# Editing an antibody against a bacterial cytoplasmic protein

The target, a cytoplasmic protein from bacteria: MIESKEVATKISELMLNIGKELNESVFLVQEQCSESEFFIYRRQVGIIMGNILLDVLNPLYEKHADLKPRELK

The starting antibody Fv: VH: QVQLQQPGAELVKPGTSMKLSCKASGYKFDFKVSHWVKQRPGQGLEWIGMISYYTNLEKYNENFKSKATLTVDKSSSTAYMQFSSLTSEDSAVYYCVRRSTVKGAGSHILAYWGQGTTLTVSS VL: DIVLTQSPASLAVSLGQRATISCRASESLTLFLYGNLHWYQQKPGQPPKLLIFRADNLYSGIPVRFSGSGSRTDFTLTINPVEADDVATYYCHQRVGFPQTFGSGTKLEIK

The two are predicted to dock like this:
């Protein structure tokens, strides 16, 4: 993935921030939408978050292990 | 500062219905959802349900669907919980609760709690 | 329903010591990296007060001697050092599932 440590740091921060926003959006849907809409949305957001991890963050951290947040193991 | 004002105590007879109130102050309509929580004496916390001010969507814990009805009055910033038919098992402290509005910092956590209404159902 | 099992049910700790309270969820509370488990303190005659949100984030105005950790199904609240003002009951809370649920509580006492 990205060779530059400086660029990798910015992308890691961006992706973790997107993940935080996606997590918050699940609870917005829980508040304002039906139970069935909530469970479907939470499942779809989980898939999106999984792809962020598998396709972007994991390859990034294989190259730049020191950027890896503690929560990822 | 956000404040949720509840009556301190209510004493009622079994079999009656009753409406508990929770008036919010110190903000405009930043809080879109009102939650209610029950606590029996010396016991834990039970989430009753929530109601959206904007959509009027009501969601209930299954254990409370036949017991409680949640309503809101937007003009007075007041949430209500109405009991259908009171029994001694309904004797508890009832909290109204609002979530934090701090974006990205857990905006959906239950941060603002009223002081609670102590409901006593006794003959 | 997601069941939150707290242990111990009660805990006696000397002033200045460390207190550790556990909360175990019947289902994972973690979305992505975010354990959506919250901790509250309740003193007699008072409403619950938020301490920790999303597993390990200290709420505004809460002393740094409170900390949280954990993910998925296993979460911990740590109080270090314990002070007299910490005598209370502690509850964990989740809203990942429906309905929202609380743990059964852990009563902290000074011995």
């Amino acid at each position: 993935m990205i060779e530059s440590k400086e660029v990798a740091t910015k992308i890691s921060e961006l992706m973790l921030n997107i993940g935080k926003e996606l997590n918050e959006s699940v609870f917005l849907v829980q508040e304002q939408c039906s139970e069935s809409e909530f469970f479907i949305y939470r499942r779809q957001v989980g898939i999106i978050m999984g792809n962020i991890l598998l396709d972007v963050l994991n390859p990034l951290y294989e190259k730049h292990a020191d950027l890896k947040p503690r929560e990822l193991k | 500062q956000v404040q949720l004002q509840q009556p301190g105590a209510e004493l009622v007879k079994p079999g009656t219905s009753m409406k508990l109130s929770c008036k919010a102050s110190g903000y405009k309509f930043d809080f879109k959802v009102s939650h209610w929580v029950k606590q029996r004496p010396g016991q834990g916390l039970e989430w009753i349900g929530m109601i959206s001010y904007y959509t009027n969507l009501e969601k209930y814990n299954e254990n409370f669907k036949s017991k409680a009805t949640l309503t809101v009055d937007k003009s007075s910033s007041t949430a209500y919980m109405q009991f259908s038919s009171l029994t001694s098992e309904d004797s508890a402290v009832y909290y109204c609760v609002r979530r934090s509005t701090v974006k990205g910092a857990g905006s959906h956590i239950l941060a603002y709690w009223g002081q609670g209404t102590t409901l006593t159902v006794s003959s | 329903d997601i069941v939150l099992t707290q242990s111990p049910a009660s805990l006696a700790v000397s002033l200045g010591q460390r207190a550790t309270i556990s909360c175990r969820a019947s289902e994972s509370l973690t979305l992505f990296l975010y354990g959506n488990l919250h901790w509250y303190q309740q003193k007699p005659g008072q409403p619950p007060k938020l301490l920790i949100f999303r597993a390990d984030n200290l709420y505004s105005g809460i002393p740094v001697r409170f900390s949280g950790s954990g993910s998925r199904t296993d979460f911990t609240l740590t109080i270090n050092p314990v002070e007299a003002d910490d005598v209370a009951t502690y509850y964990c809370h989740q809203r990942v599932g429906f309905p929202q649920t609380f743990g059964s509580g852990t009563k902290l006492e000074i011995k």

The site is almost entirely helical. It includes a hydrophobic patch (L16, M49, I52, L53, L57) and a more polar stretch from K20 to Q32. Target residues have no prefix, while H: and L: mark the antibody's heavy and light chains, each numbered sequentially.

All structures here are models, so every effect on binding is a prediction and not a measurement. Each candidate is built on the current lead and compared with it, beginning with the starting design.

## 1. What does H:L57G + L:F32D + L:R54S do?

It comes out far behind in the prediction. Before, H:L57 lies against Q32 and C33, L:F32 sits in the hydrophobic patch, and L:R54 forms a salt bridge with E24. The candidate has no reliable modelled pose. Burying aspartate among greasy residues is a plausible cost, though the edits cannot be separated.

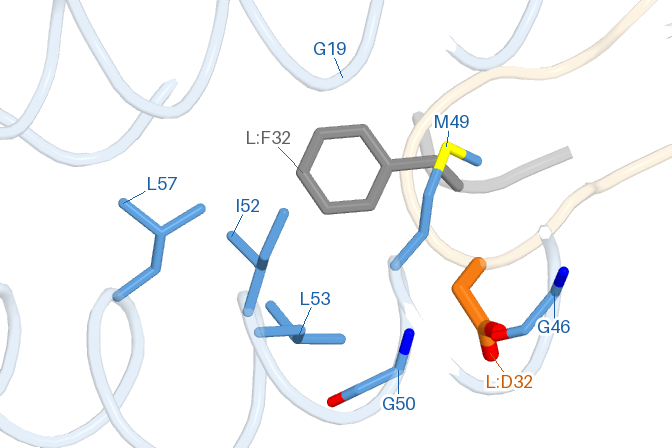
L:F32D near M49, I52 and L57, with the old side chain gray, the new one orange and target residues blue. Only one of the repeated predictions is pictured each time, with dashes for its possible hydrogen bonds; the text follows the consensus of the predictions, so the two can differ.

## 2. How does H:S52G + L:F32L + L:R54K fare?

This candidate underperforms in silico. Lysine keeps the E24 salt bridge, but glycine drops the hydrogen bond to Q32. Leucine in CDR-L1 reaches M49 and L53 while giving up L16, G19, I52 and L57, so it may be too small for the patch.

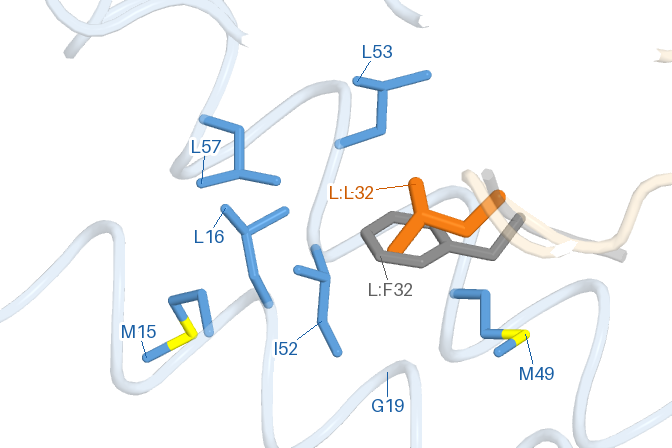
L:F32L beside L16, M49 and L53.

## 3. What happens with H:S52A + L:R54S?

Predicted affinity stays about level. The Q32 hydrogen bond and E24 salt bridge both go, while H:F31 picks up L28 and Q32. Either those polar contacts matter little or the new ones compensate.

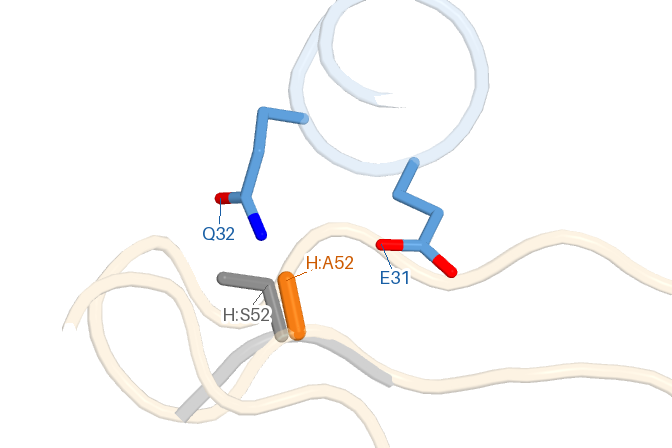
H:S52A near E31 and Q32.

## 4. What about H:S52P + L:F32W?

The pair ties with the current lead in silico. Proline rests against Q32, and tryptophan keeps phenylalanine's partners and adds L53. The patch seems to accept a larger ring. The starting design remains the lead.

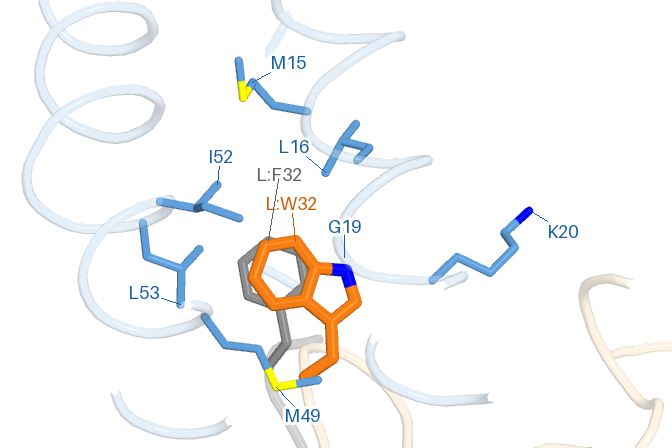
L:F32W with L16, M49, I52 and L53.

## 5. Where does L:L33W + L:N57D + L:G97R land?

It comes out ahead in the prediction and becomes the current lead. Leucine at L:33 touches E71 and L72, whereas tryptophan spreads across M15, L16, G19, M49, I52, L53, L57 and L72 and hydrogen-bonds to the M49 backbone. It takes over L16 and G19 from L:F32.

L:D57 only grazes K20, and L:R97 loses glycine's backbone hydrogen bond to Q30. Burying the indole is the likeliest source of the gain, although it is never tested alone.

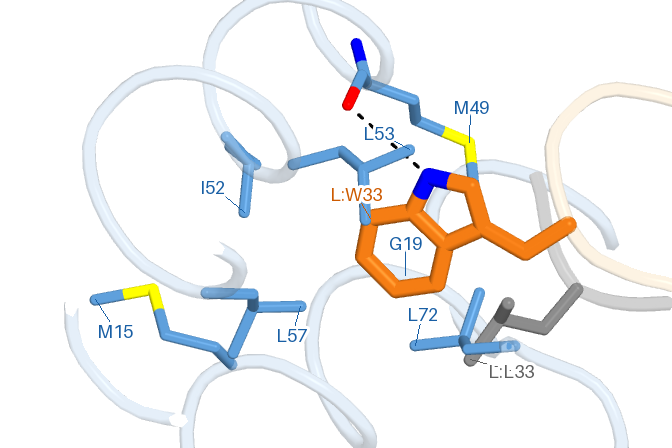
L:L33W among M15, M49, I52, L53 and L72.

## 6. What comes of H:Y54T + L:Q100R?

These edits are expected to enhance affinity, and both carry forward. Neither old residue holds a steady contact. Arginine in CDR-L3 now hydrogen-bonds to Q30 and forms a salt bridge with E31, a natural match for that acidic spot. H:T54 only brushes Q32, but neighboring H:T55 gains a hydrogen bond to its backbone. Either edit could contribute.

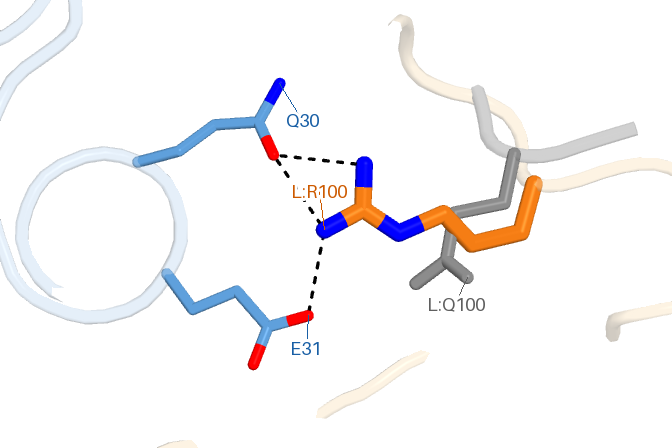
L:Q100R beside Q30 and E31.

## 7. Does H:A105H + L:D56R change anything?

The prediction hardly moves. Histidine in CDR-H3 loses alanine's contacts with K20 and E21. Arginine removes the like-charge pairing with E71 but sits near positive R70, perhaps trading one repulsion for another.

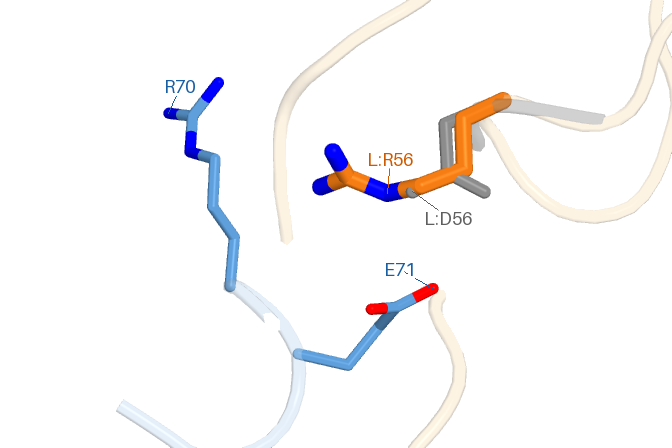
L:D56R near R70 and E71.

## 8. How does H:K32S compare?

It matches the current lead in silico. Lysine and serine both just skim Q32 from CDR-H1, and renewed contact between H:F31 and Q32 brings no clear benefit.

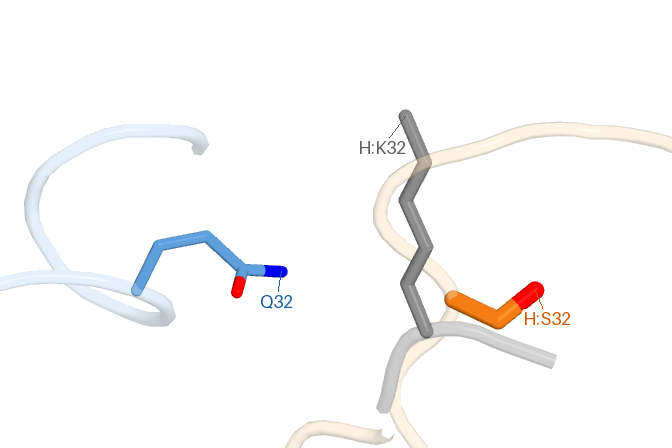
H:K32S near Q32.

## 9. What does L:D56S do alone?

Expected affinity is essentially unchanged. Serine removes the negative charge near E71 and keeps only a faint contact, suggesting that this repulsion costs little.

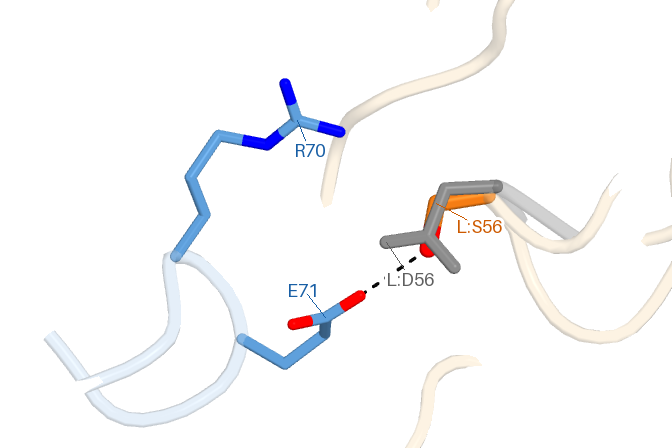
L:D56S near R70 and E71.

## 10. What follows from L:Y34N + L:D57L?

The pair is expected to reduce affinity sharply. In the current lead, L:Y34 hydrogen-bonds to the L16 and K20 backbones and lies against G19, K20, N23 and M49. Asparagine retains only N23. L:D57 by now forms a salt bridge with K20, which leucine can touch but cannot pair with. Either loss could be responsible.

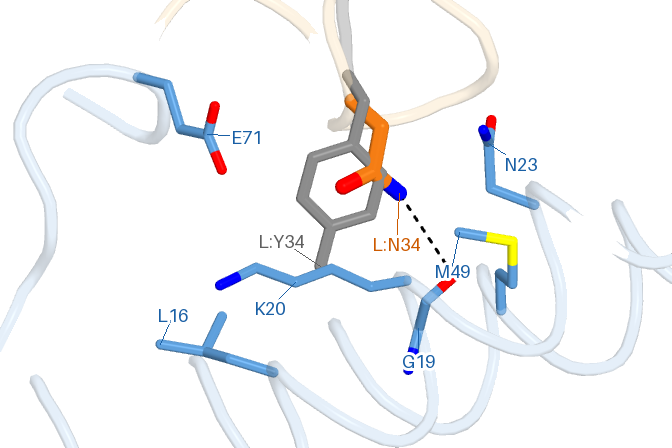
L:Y34N with L16, G19, K20 and N23.

## 11. Does H:S107V make a difference?

It comes out level in the prediction. Serine has no stable partner here, and valine scarcely reaches E24. H:R99 gains a salt bridge with E31, to no evident effect.

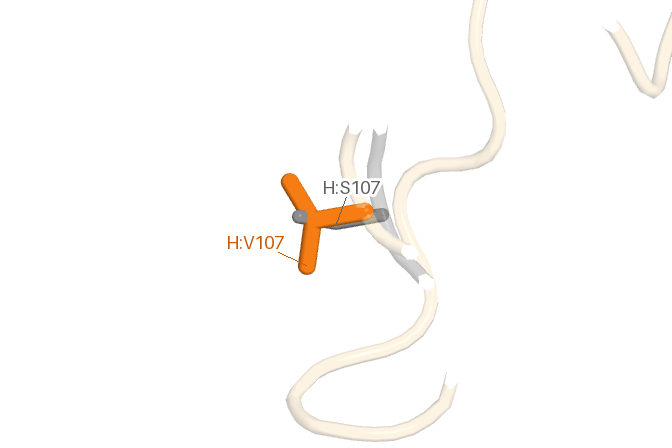
H:S107V, with no target residue close enough to draw.

## 12. How does L:L31P + L:F32V + L:D56G perform?

It underperforms in silico by a wide margin. Proline abandons leucine's contacts with V26 and F27. L:F32, which in the current lead covers N23, V26, R42, V45, G46 and M49, shrinks to a valine touching only M49. Since L:56 tolerates other edits, lost CDR-L1 packing is the likelier cause.

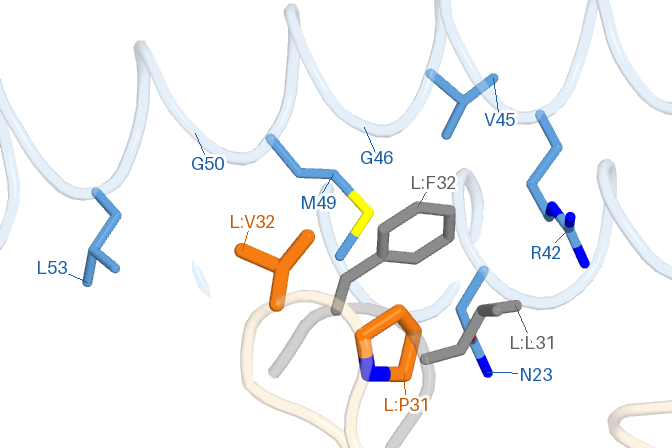
L:F32V + L:L31P near N23, R42, V45 and M49.

## 13. What is the effect of H:G106A + L:Y34W?

Modelled affinity holds steady. Alanine gives up only a marginal contact with E24. Tryptophan loses tyrosine's backbone hydrogen bonds and M49 contact, yet still covers G19, K20 and N23. Set beside the asparagine variant, this hints that the ring matters more than the hydroxyl.

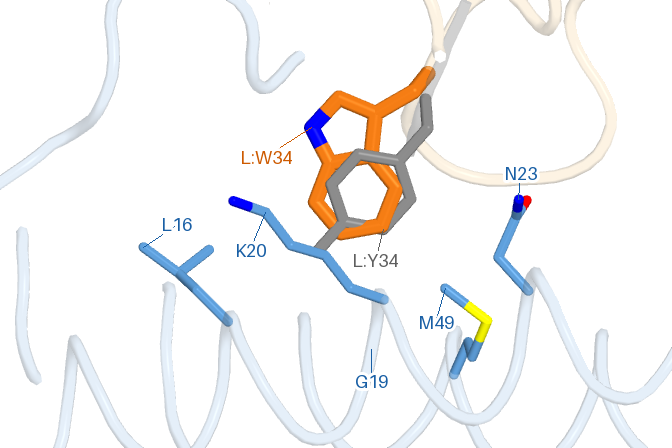
L:Y34W beside G19, K20 and N23.

## 14. What about H:K32Y?

The prediction shows no real difference. Tyrosine, like lysine and serine, only brushes Q32, so this position appears too peripheral for its chemistry to count.

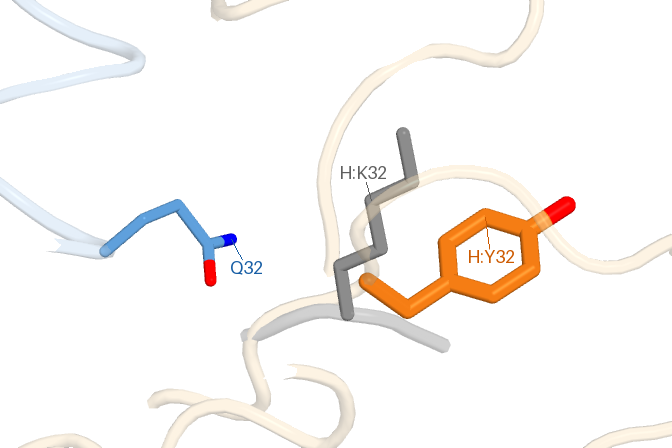
H:K32Y near Q32.

## 15. Where does H:T55S + L:D57F land?

It falls far behind in the prediction. Serine keeps the hydrogen bond to the Q32 backbone but loses threonine's packing, and H:S52 also lets go of Q32. Phenylalanine forfeits the K20 salt bridge. Both candidates that replace L:D57 drop steeply, which implicates that charge pair, though each carries another edit.

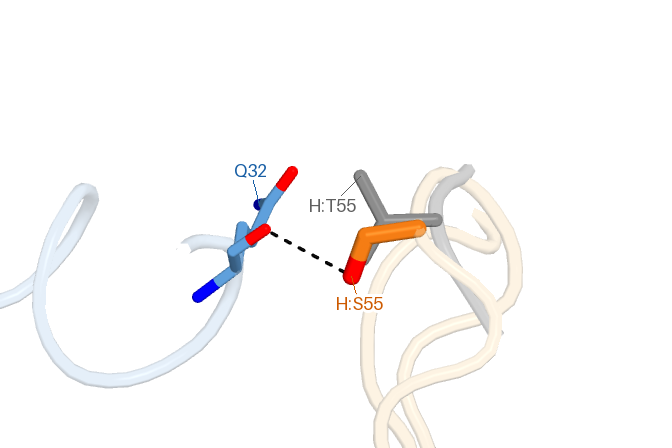
H:T55S beside Q32.

## 16. How does H:S52R + H:G106A + L:F32L fare?

A large drop in affinity is predicted. Arginine leans on Q32 without serine's hydrogen bond, and H:T55 loses its hold there. Leucine at L:32 keeps only M49. H:G106A is tolerated in candidate 13, so the loosened Q32 contacts and missing ring are the stronger suspects.

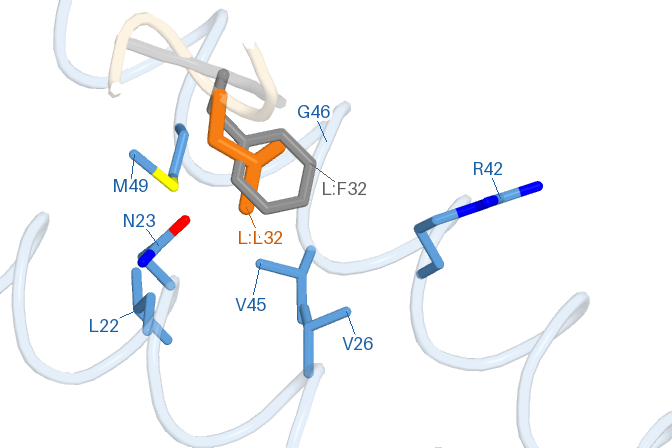
L:F32L near V26, R42, V45 and M49.

## 17. What does L:N36E do?

It outperforms in silico and becomes the current lead. Glutamate keeps asparagine's hydrogen bond to N23 and contact with F27, while placing a like charge near E24, so its own contacts do not explain the gain. The surroundings may: H:H108 gains hydrogen bonds to E24 and L:L31 a backbone hydrogen bond to N23, although L:Y34 and L:F32 shed some contacts.

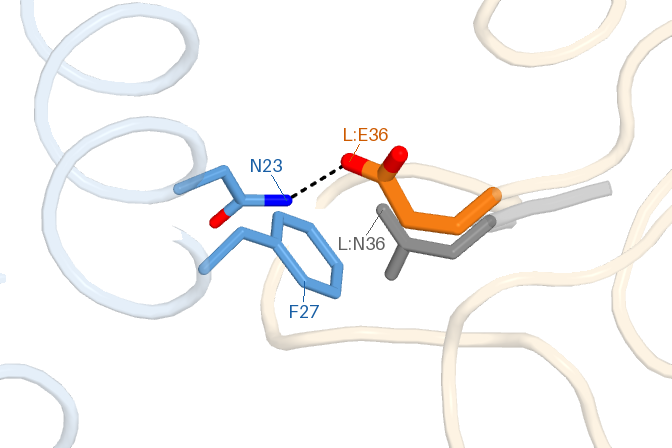
L:N36E beside N23 and F27.

## 18. What happens with H:L57E + L:L31F?

The candidate comes out behind in the prediction and is not kept. Glutamate at H:57 trades leucine's contact with E31 for C33, possibly because the two acids repel. Phenylalanine keeps V26, F27, R42 and the backbone hydrogen bond to N23, but no longer lies snugly against N23. The cost could come from either edit.

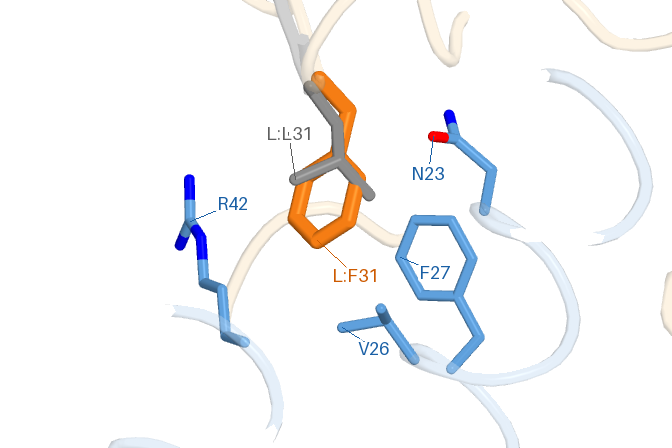
L:L31F with N23, V26, F27 and R42.

## The resulting design

The best design is candidate 17: VH: QVQLQQPGAELVKPGTSMKLSCKASGYKFDFKVSHWVKQRPGQGLEWIGMISYTTNLEKYNENFKSKATLTVDKSSSTAYMQFSSLTSEDSAVYYCVRRSTVKGAGSHILAYWGQGTTLTVSS VL: DIVLTQSPASLAVSLGQRATISCRASESLTLFWYGELHWYQQKPGQPPKLLIFRADDLYSGIPVRFSGSGSRTDFTLTINPVEADDVATYYCHQRVRFPRTFGSGTKLEIK

It carries H:Y54T + L:L33W + L:N36E + L:N57D + L:G97R + L:Q100R. It comes out far ahead of the start in the prediction, with a confidently modelled interface.

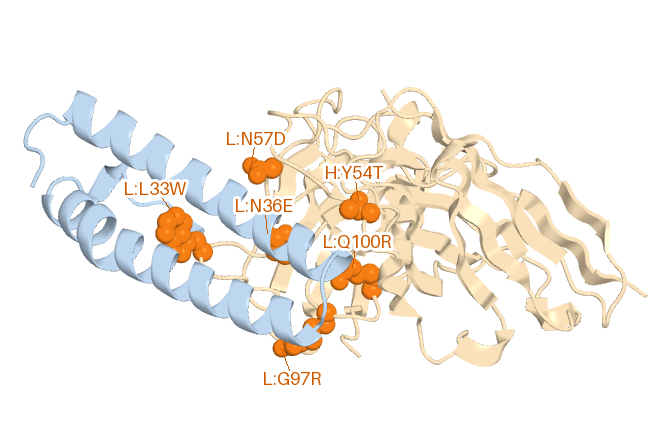
The final complex, with the target pale blue, the binder pale orange and side chains that differ from the start as orange spheres.

## What this target wants

The predictions favor a bulky, largely aromatic CDR-L1. Tryptophan at L:33 fills the patch around L16, M49, I52 and L53. A ring at L:32 covers R42, V45, G46 and M49, another at L:34 lies over G19 and K20, and leucine at L:31 meets V26 and F27.

Around that core, they favor aspartate at L:57 facing K20, arginine at L:100 facing Q30 and E31, and glutamate at L:36 beside N23, the only gain traced to a single edit. On the heavy chain, H:T55 and H:L57 hold Q32 and E31, while H:H108 engages E24.

Changes at H:32, H:107 and L:56 make little predicted difference. The edits to avoid, judging from candidates that combine several, are those that shrink L:32 or L:34, replace L:L31 or H:L57, or remove the negative charge at L:57.